# Fitting a nanobody to the strands and loops of 5-hydroxyisourate hydrolase

A surface built from β-strands and their adjoining loops asks several things of a binder at once: to cover nonpolar side chains, to find partners for buried polar groups, and to accommodate nearby charges. This site on bacterial 5-hydroxyisourate hydrolase poses all three problems, with leucines and tyrosines lying among histidines, arginines and a lysine.

Target sequence: MPAKLSTHVLDTMHGRPAAGVALSLYRLDAAPDAWCLLVQTTTNADGRTDAPLLVADALLAGVYEIRFQIGAYFAALGVTSPTPDAPAFLDEVPIRFGISDPTAAYHVPLLATPWSYGTYRGS

Starting nanobody: QLQLVESGGGLVQAGGSLRLSCTASGSADAMGWFRQGPGKEREFVAVIIVPGGQTYYVDSVKGRFTISRDNAKNTLYLQMNSLKSEDTAVYYCAAFSLDDWESEIYWGKGTRVTVSS

Predicted starting complex, target first:
């Protein structure tokens, strides 16, 4: 398997891929609390990104965080109606993980409802 | 192609219990139960993340329903206790394969649960 980092988002509330979820990938810089933005994209109709988030030499050992805009996704579907005074229960969902072997393939999916999420290292 | 076969549905009195089963022909990353009541859209009931075993439930069934899985048999269960008339629905098993080269959402044919008062 070529070295890469990929993700996939499932709308568990509706039992379908979560299309149109905005997400950003960051890597932790050497400075404390300094995050370097690497990718900004959205999920396609299959709930995937059109290309892996990172491939080959761009995949480095380090600490990463994918930030999924889950609140906006469910709000656009009319499931929740957040306001500045009453924010969505889940809005930005951060998934932080480490990569120690930059030659491996990593798949980090997200299963989400408006009030819960789950993740794991996939295949 | 992953195939799902549900069983265990039937007629039960309110306050009673049923256990649904769903046997999968292969592995999945997550499995869950959905239901569709008369004249309603299909709704989420419960899901289990296969690695790690985390579970999530719709609020209306919390404390009454328990989702579980037998990894050796590739079988998903839904233990339904304290059943109410509102739980009457066709219950569908779902399996989610979320890998980076092949992803599919698979559905069973459903098993009917009728809760009478």
């Amino acid at each position: 398997m070529p070295a890469k980092l990929s993700t996939h988002v499932l709308d568990t509330m509706h039992g379908r891929p979560a299309a149109g979820v905005a997400l950003s990938l960051y890597r932790l810089d050497a400075a404390p609390d300094a995050w370097c933005l690497l990718v900004q994209t959205t999920t396609n109709a299959d709930g995937r990104t059109d290309a892996p988030l990172l491939v080959a030499d761009a995949l480095l050992a380090g600490v990463y965080e994918i930030r999924f805009q889950i609140g906006a996704y469910f709000a656009a579907l009319g499931v929740t109606s957040p306001t500045p005074d009453a924010p969505a229960f889940l809005d930005e969902v951060p998934i932080r993980f480490g990569i120690s072997d930059p030659t491996a393939a990593y798949h980090v999916p997200l299963l989400a409802t408006p009030w819960s999420y789950g993740t794991y290292r996939g295949s | 192609q992953l195939q799902l076969v549900e069983s265990g549905g039937g007629l039960v009195q309110a306050g009673g219990s049923l256990r649904l089963s769903c046997t999968a022909s292969g592995s999945a990353d997550a499995m869950g139960w959905f239901r569709q009541g008369p004249g309603k859209e299909r709704e989420f009931v419960a899901v289990i993340i296969v690695p790690g075993g985390q579970t999530y439930y719709v609020d209306s069934v919390k404390g009454r329903f328990t989702i579980s899985r037998d990894n050796a048999k590739n079988t998903l269960y839904l233990q339904m206790n304290s059943l109410k008339s509102e739980d009457t629905a066709v219950y569908y098993c779902a399996a989610f394969s979320l890998d980076d080269w092949e992803s599919e959402i698979y559905w069973g044919k459903g098993t009917r649960v009728t809760v009478s008062s």

Residues are numbered sequentially along each chain, without an antibody numbering scheme. All structures and binding changes described here are a computational model's predictions, not experimental observations.

At the outset, binder L98 lies against target H8, L10, P109 and L111, while binder I49, P51 and Y56 cover the stretch around target Y117 and Y120. Binder D100 pairs with target K4. Each mutant is made from the incumbent, the best design so far, and judged against it. All mutations are in the binder.

## I105V

The calculation finds little to choose between I105V and the starting design, which remains the incumbent. Isoleucine rests on target R16 and P17, whereas the shorter valine meets G15, and binder F34 picks up target H14. One set of contacts seems to stand in for the other.

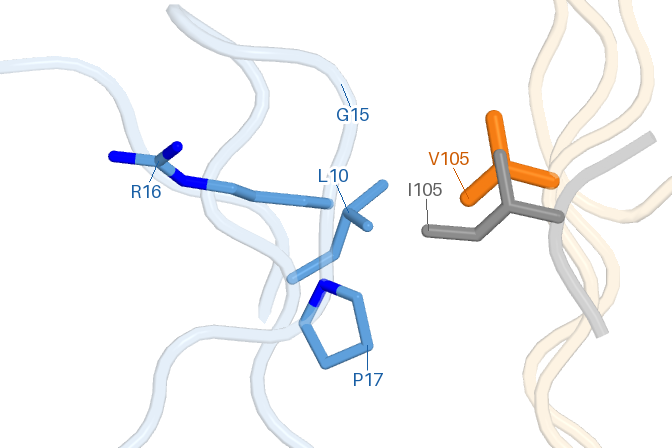
I105V beside target G15, R16 and P17, with the old side chain in gray, the new in orange and target residues in blue. Here and below, any dashes link polar atoms that lie close in one sampled model; a bond that most other predictions lack is treated as absent in the text.

## W101E+E102G

W101E+E102G is predicted to strengthen binding and becomes the incumbent. Both positions only graze target R48, before and after, while binder I49 gains contact with target G118. Removing a bulky indole and shifting the acid may let the loop settle differently, but the contacts give no clear cause, and neither mutation can be credited alone.

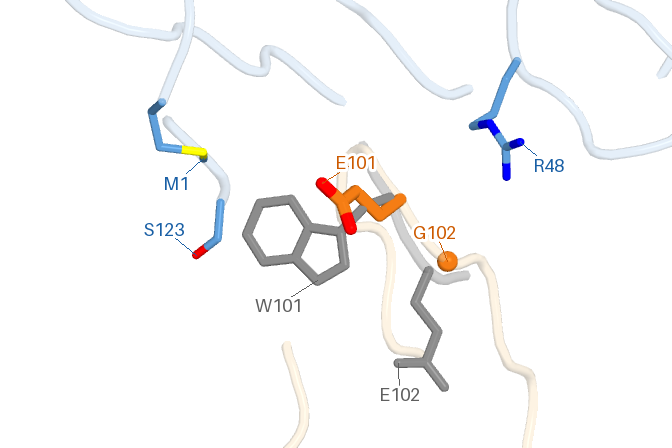
W101E+E102G with target M1, R48 and S123.

## D100P

The D100P mutant is predicted to bind worse. Aspartate forms a salt bridge with target K4, a hydrogen bond to S6 and a backbone-to-backbone bond with S123. Proline, lacking both carboxylate and amide hydrogen, gives these up, although it stays against target H107 and makes a backbone hydrogen bond to R48. The exchange appears unprofitable in this incumbent.

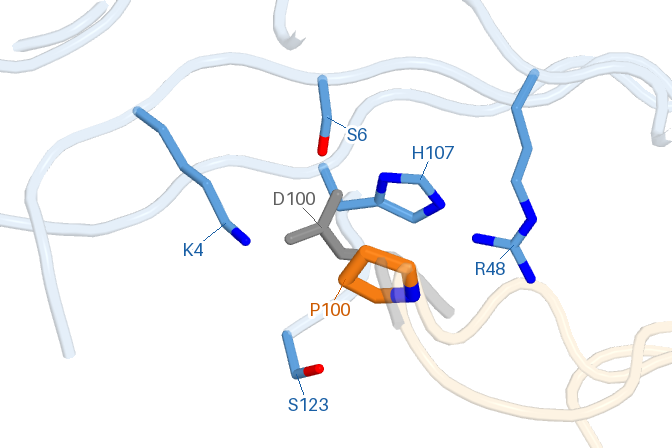
D100P among target K4, S6, R48, H107 and S123.

## Y56H+D100G

Together, Y56H+D100G are disfavored by the calculation. Histidine keeps tyrosine's contact with target S116 but loses both the packing on Y117 and the hydrogen bond to its backbone. Glycine trades aspartate's contacts with target K4, S6, H107 and S123 for a backbone bond to R48. Either mutation, or both, could be responsible.

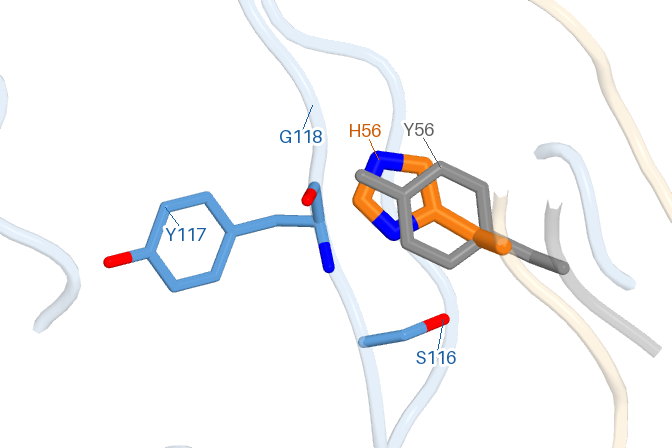
Y56H next to target S116, Y117 and G118.

## D100Q

Predicted binding is essentially unchanged by D100Q, so the incumbent stays. Glutamine still leans on target H107, but the bonds to K4, S6 and S123 are gone. The salt bridge thus appears dispensable, which suggests that proline's earlier penalty involves more than lost charge, perhaps its constraint on the backbone.

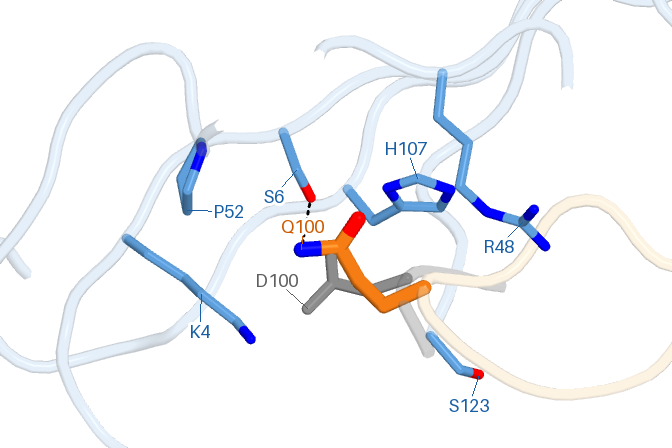
D100Q with target K4, S6, H107 and S123.

## G52T

G52T is strongly favored by the calculation and is carried forward. Glycine has no stable contact with the target, and threonine only brushes T119 and Y120. Farther away, backbone hydrogen bonds appear from binder D100 to target H107 and from binder S103 to target D46. So light a local touch hardly explains the gain; the β-branched residue may steady a loop that glycine leaves flexible.

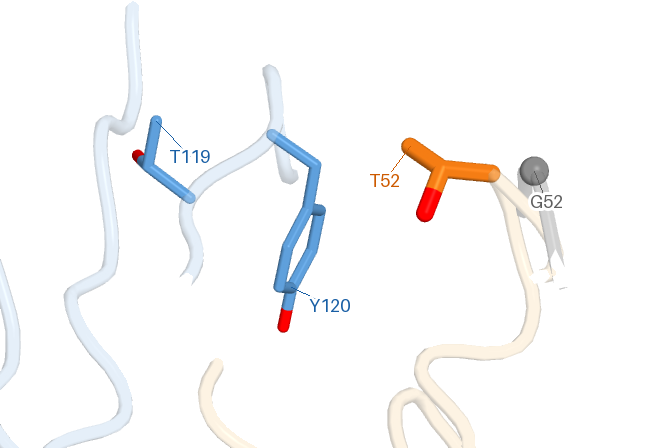
G52T near target T119 and Y120.

## P51M+G102K

With P51M+G102K, binding is predicted to weaken sharply. Proline's ring sits on target Y120, whereas methionine leaves it and scarcely reaches R121. Lysine brings a positive charge near target R48, and backbone bonds to target H8, D46 and H107 disappear elsewhere. Lost packing, a looser loop and charge repulsion are all plausible, but the double mutant cannot separate them.

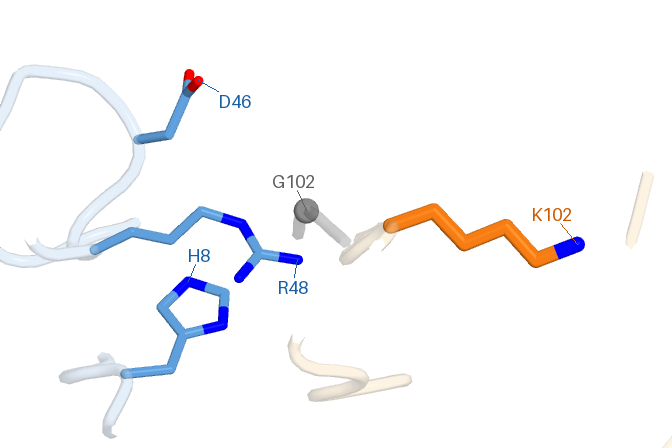
G102K alongside target H8, D46 and R48.

## I49Y

I49Y is predicted to bind far worse than the incumbent. Isoleucine spans target L111, G118 and Y120; of these, tyrosine retains only L111, while adding a hydrogen bond to S116. Binder F44 and V47 both lose target T12, and F44 also loses T113. The large ring probably shifts the nanobody, at a cost that the new contacts cannot repay.

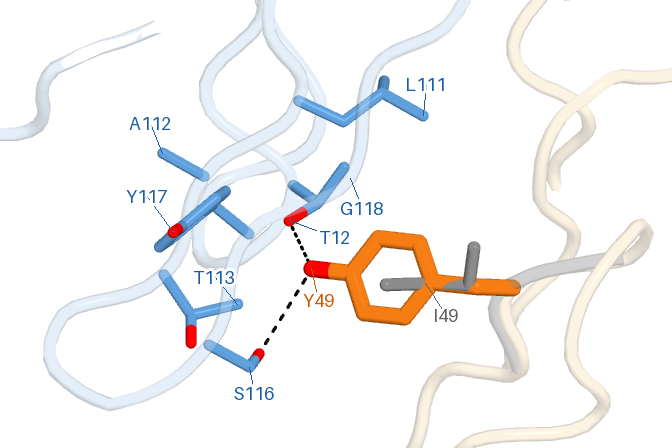
I49Y, with the old binder overlaid on the new pose, among target T12, L111, T113, S116 and G118.

## D100P+G102S

The calculation heavily disfavors D100P+G102S. Proline again surrenders the bonds to target K4 and S123, now along with a backbone bond to H107, while serine merely skims R48. Binder D99 and S103 lose their backbone bonds to target H8 and D46, respectively. The damage seems to spread along the loop, though each mutation's share is unknown.

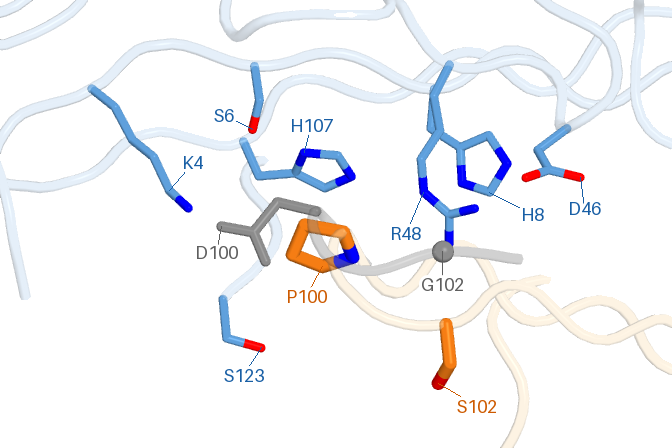
D100P+G102S with target K4, H8, D46, R48, H107 and S123.

## I49V

Trimming one carbon with I49V is predicted to weaken binding. Valine still reaches target L111 and Y120 but no longer G118. Taken with the tyrosine result, this suggests a closely sized space that valine underfills and an aromatic ring overfills.

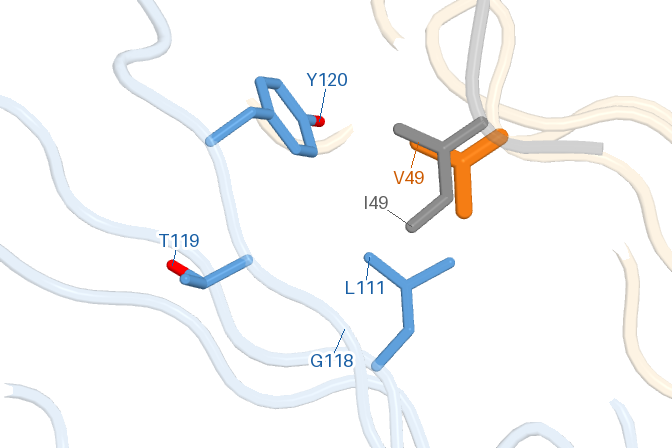
I49V beside target L111, G118 and Y120.

## L98H

Much weaker binding is predicted for L98H. Leucine nestles among target H8, L10 and L111 and makes a backbone hydrogen bond to H107. The mutant cannot be placed reliably on the target, so its contacts are unknown. A polar imidazole may be ill suited in both shape and chemistry to this largely nonpolar patch.

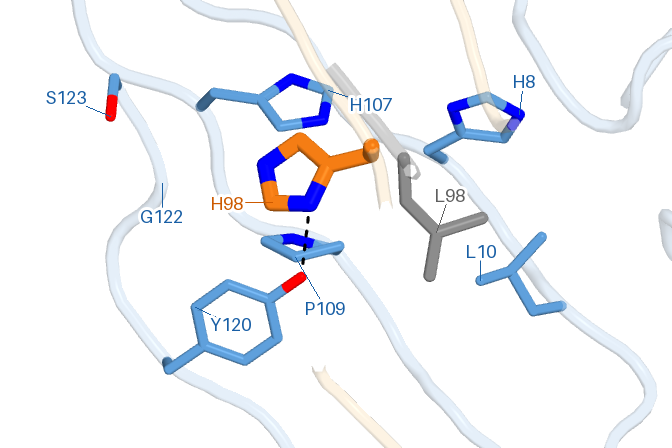
L98H with target H8, L10, H107 and P109.

## Y56M

Y56M is predicted to bind better and takes over as incumbent. Tyrosine lies along target S116, Y117 and G118 and hydrogen-bonds to the Y117 backbone. Methionine keeps S116 and Y117 and reaches L111, while binder Q54 now supplies a bond to that same backbone. A flexible, nonpolar chain may therefore extend the hydrophobic contact without leaving the target's polar group unpaired.

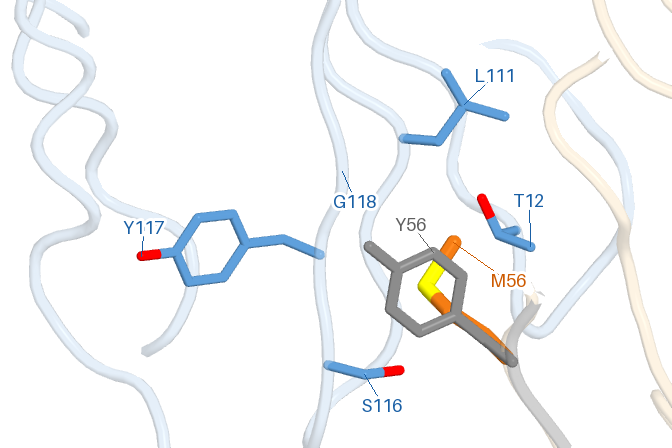
Y56M among target L111, S116, Y117 and G118.

## G102L

G102L makes no appreciable difference to computed binding and is not adopted. Glycine hovers at the edge of target H8, D46 and R48, and leucine adds only a backbone bond to R48. Binder D99 also bonds to R48, but backbone bonds to target H8 are lost, as is the contact of binder M56 with target L111. Gains and losses apparently cancel.

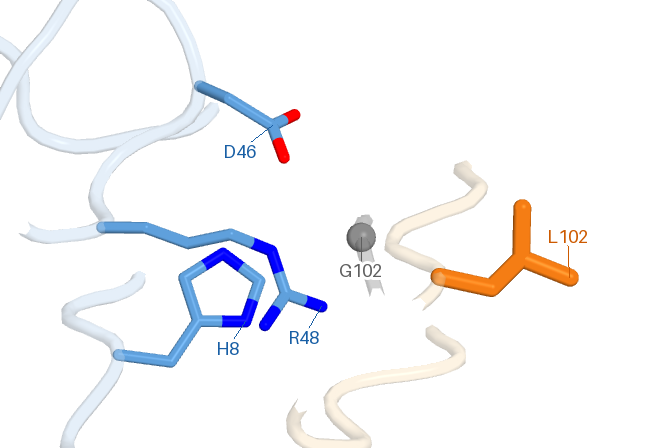
G102L near target H8, D46 and R48.

## L98I

The calculation is indifferent to L98I, and leucine stays. Isoleucine preserves the backbone bonds to target H8 and H107 and the packing on H8, L10 and L111, and also touches P109. The patch seems to accept either branching pattern in an aliphatic side chain of this size.

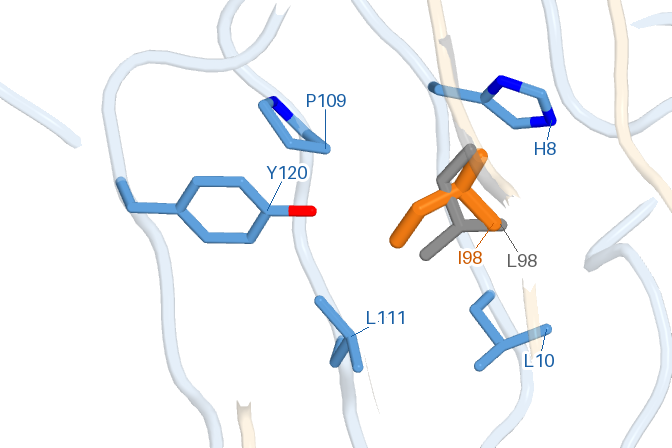
L98I against target H8, L10, P109 and L111.

## L98F

L98F is disfavored by the calculation. Phenylalanine retains target H8 and L10 but loses L111 and both of leucine's backbone bonds, and binder M56 also parts from target L111. Hydrophobicity alone appears insufficient, since the broader ring probably holds the main chain away from its partners.

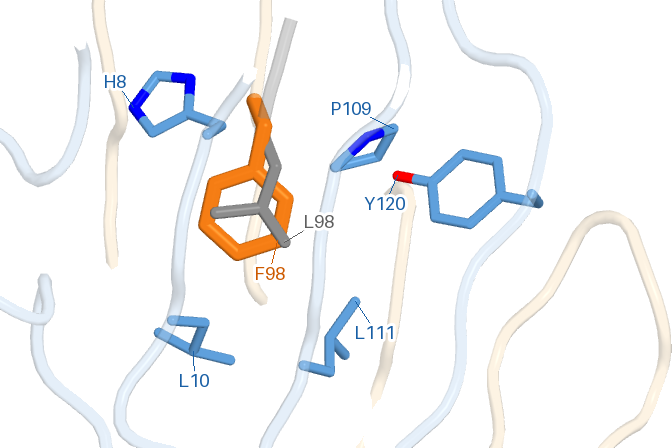
L98F against target H8, L10, P109 and L111.

## S103G

S103G is predicted to bind about as well as the incumbent, which is retained. Serine touches target H8 and hydrogen-bonds to D46, whereas glycine hardly meets the target. New bonds from binder D99 and G102 to target R48, and from binder D100 to target S6, may compensate.

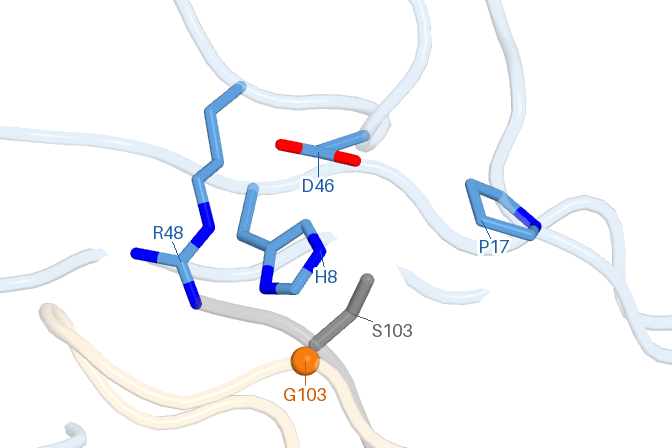
S103G with target H8, P17, D46 and R48.

## I105L

Modelled binding holds level with I105L, and the incumbent stands. Leucine keeps target P17 but lets go of R16. Binder M56 slips off target L111 and binder L98 loses its bond to target H8, without evident cost. As with valine, the exact aliphatic shape at this position seems to matter little.

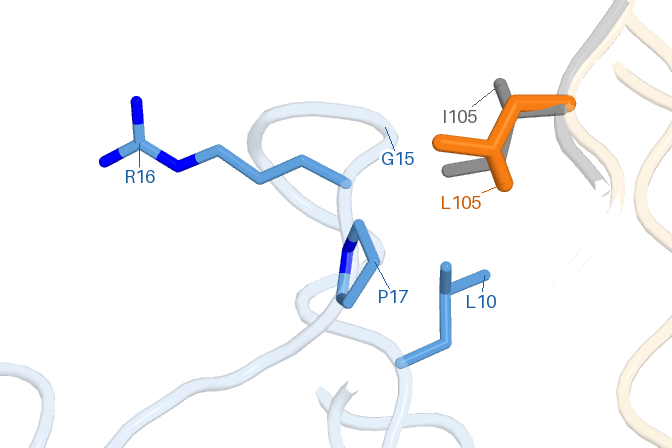
I105L beside target G15, R16 and P17.

## D100P

In the present incumbent, D100P is neither favored nor disfavored by the calculation, and aspartate is kept. Proline loses the salt bridge to target K4 and the backbone bonds to H107 and S123, though it rests against both of the latter. This time binder E101 takes up the pairing with K4. That may cushion the change, but since glutamine manages without a bridge, the loop's altered surroundings could matter as much.

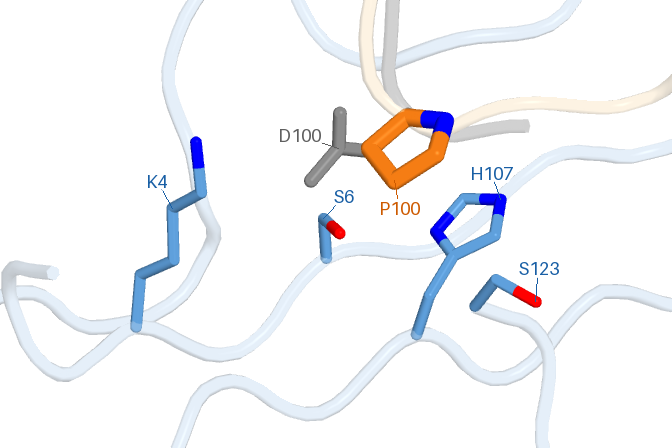
D100P among target K4, S6, H107 and S123.

## The resulting nanobody

The best design overall is G52T+Y56M+W101E+E102G. It is predicted to bind far better than the starting nanobody, and its interface is modelled with confidence.

Final sequence: QLQLVESGGGLVQAGGSLRLSCTASGSADAMGWFRQGPGKEREFVAVIIVPTGQTMYVDSVKGRFTISRDNAKNTLYLQMNSLKSEDTAVYYCAAFSLDDEGSEIYWGKGTRVTVSS

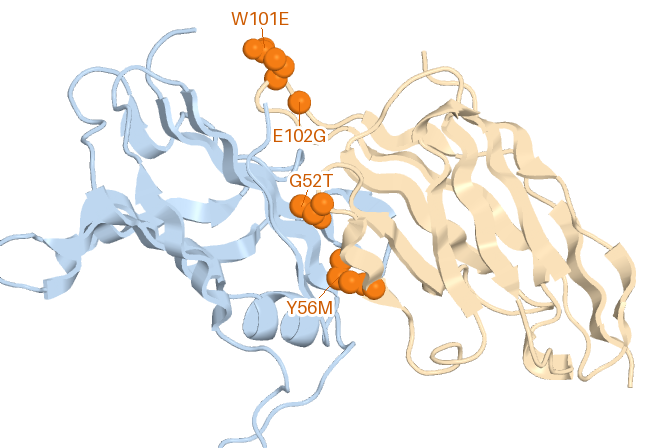
The whole final complex, with the target in pale blue, the binder in pale orange and side chains that differ from the start as orange spheres.

## What this target wants from a binder

The predictions favor well-fitted nonpolar side chains at binder positions 49, 56 and 98, converging on target L111. Position 49 prefers isoleucine to both valine and tyrosine. Position 98 takes leucine or isoleucine, which preserve the backbone bonds to target H8 and H107; phenylalanine and especially histidine are best avoided. At 56, methionine is favored over tyrosine, with binder Q54 bonding to the target backbone.

In the loop facing target Y120, the calculation much prefers threonine to glycine at binder position 52, despite little direct contact. Keeping P51 is prudent, although its replacement is tested only in a pair. Binder F34, F44, V47, F96 and W107 cover the target from L10 to G15, but their preferences are untested.

The binder's other positions appear more forgiving. E101 and G102 are favored as a pair, while glutamine at 100, leucine at 102, glycine at 103, and valine or leucine at 105 each leave predicted binding about the same. Proline at 100 is a risk that depends on its surroundings. Overall, the predictions reward close packing and a well-placed main chain more consistently than any single salt bridge or side-chain hydrogen bond.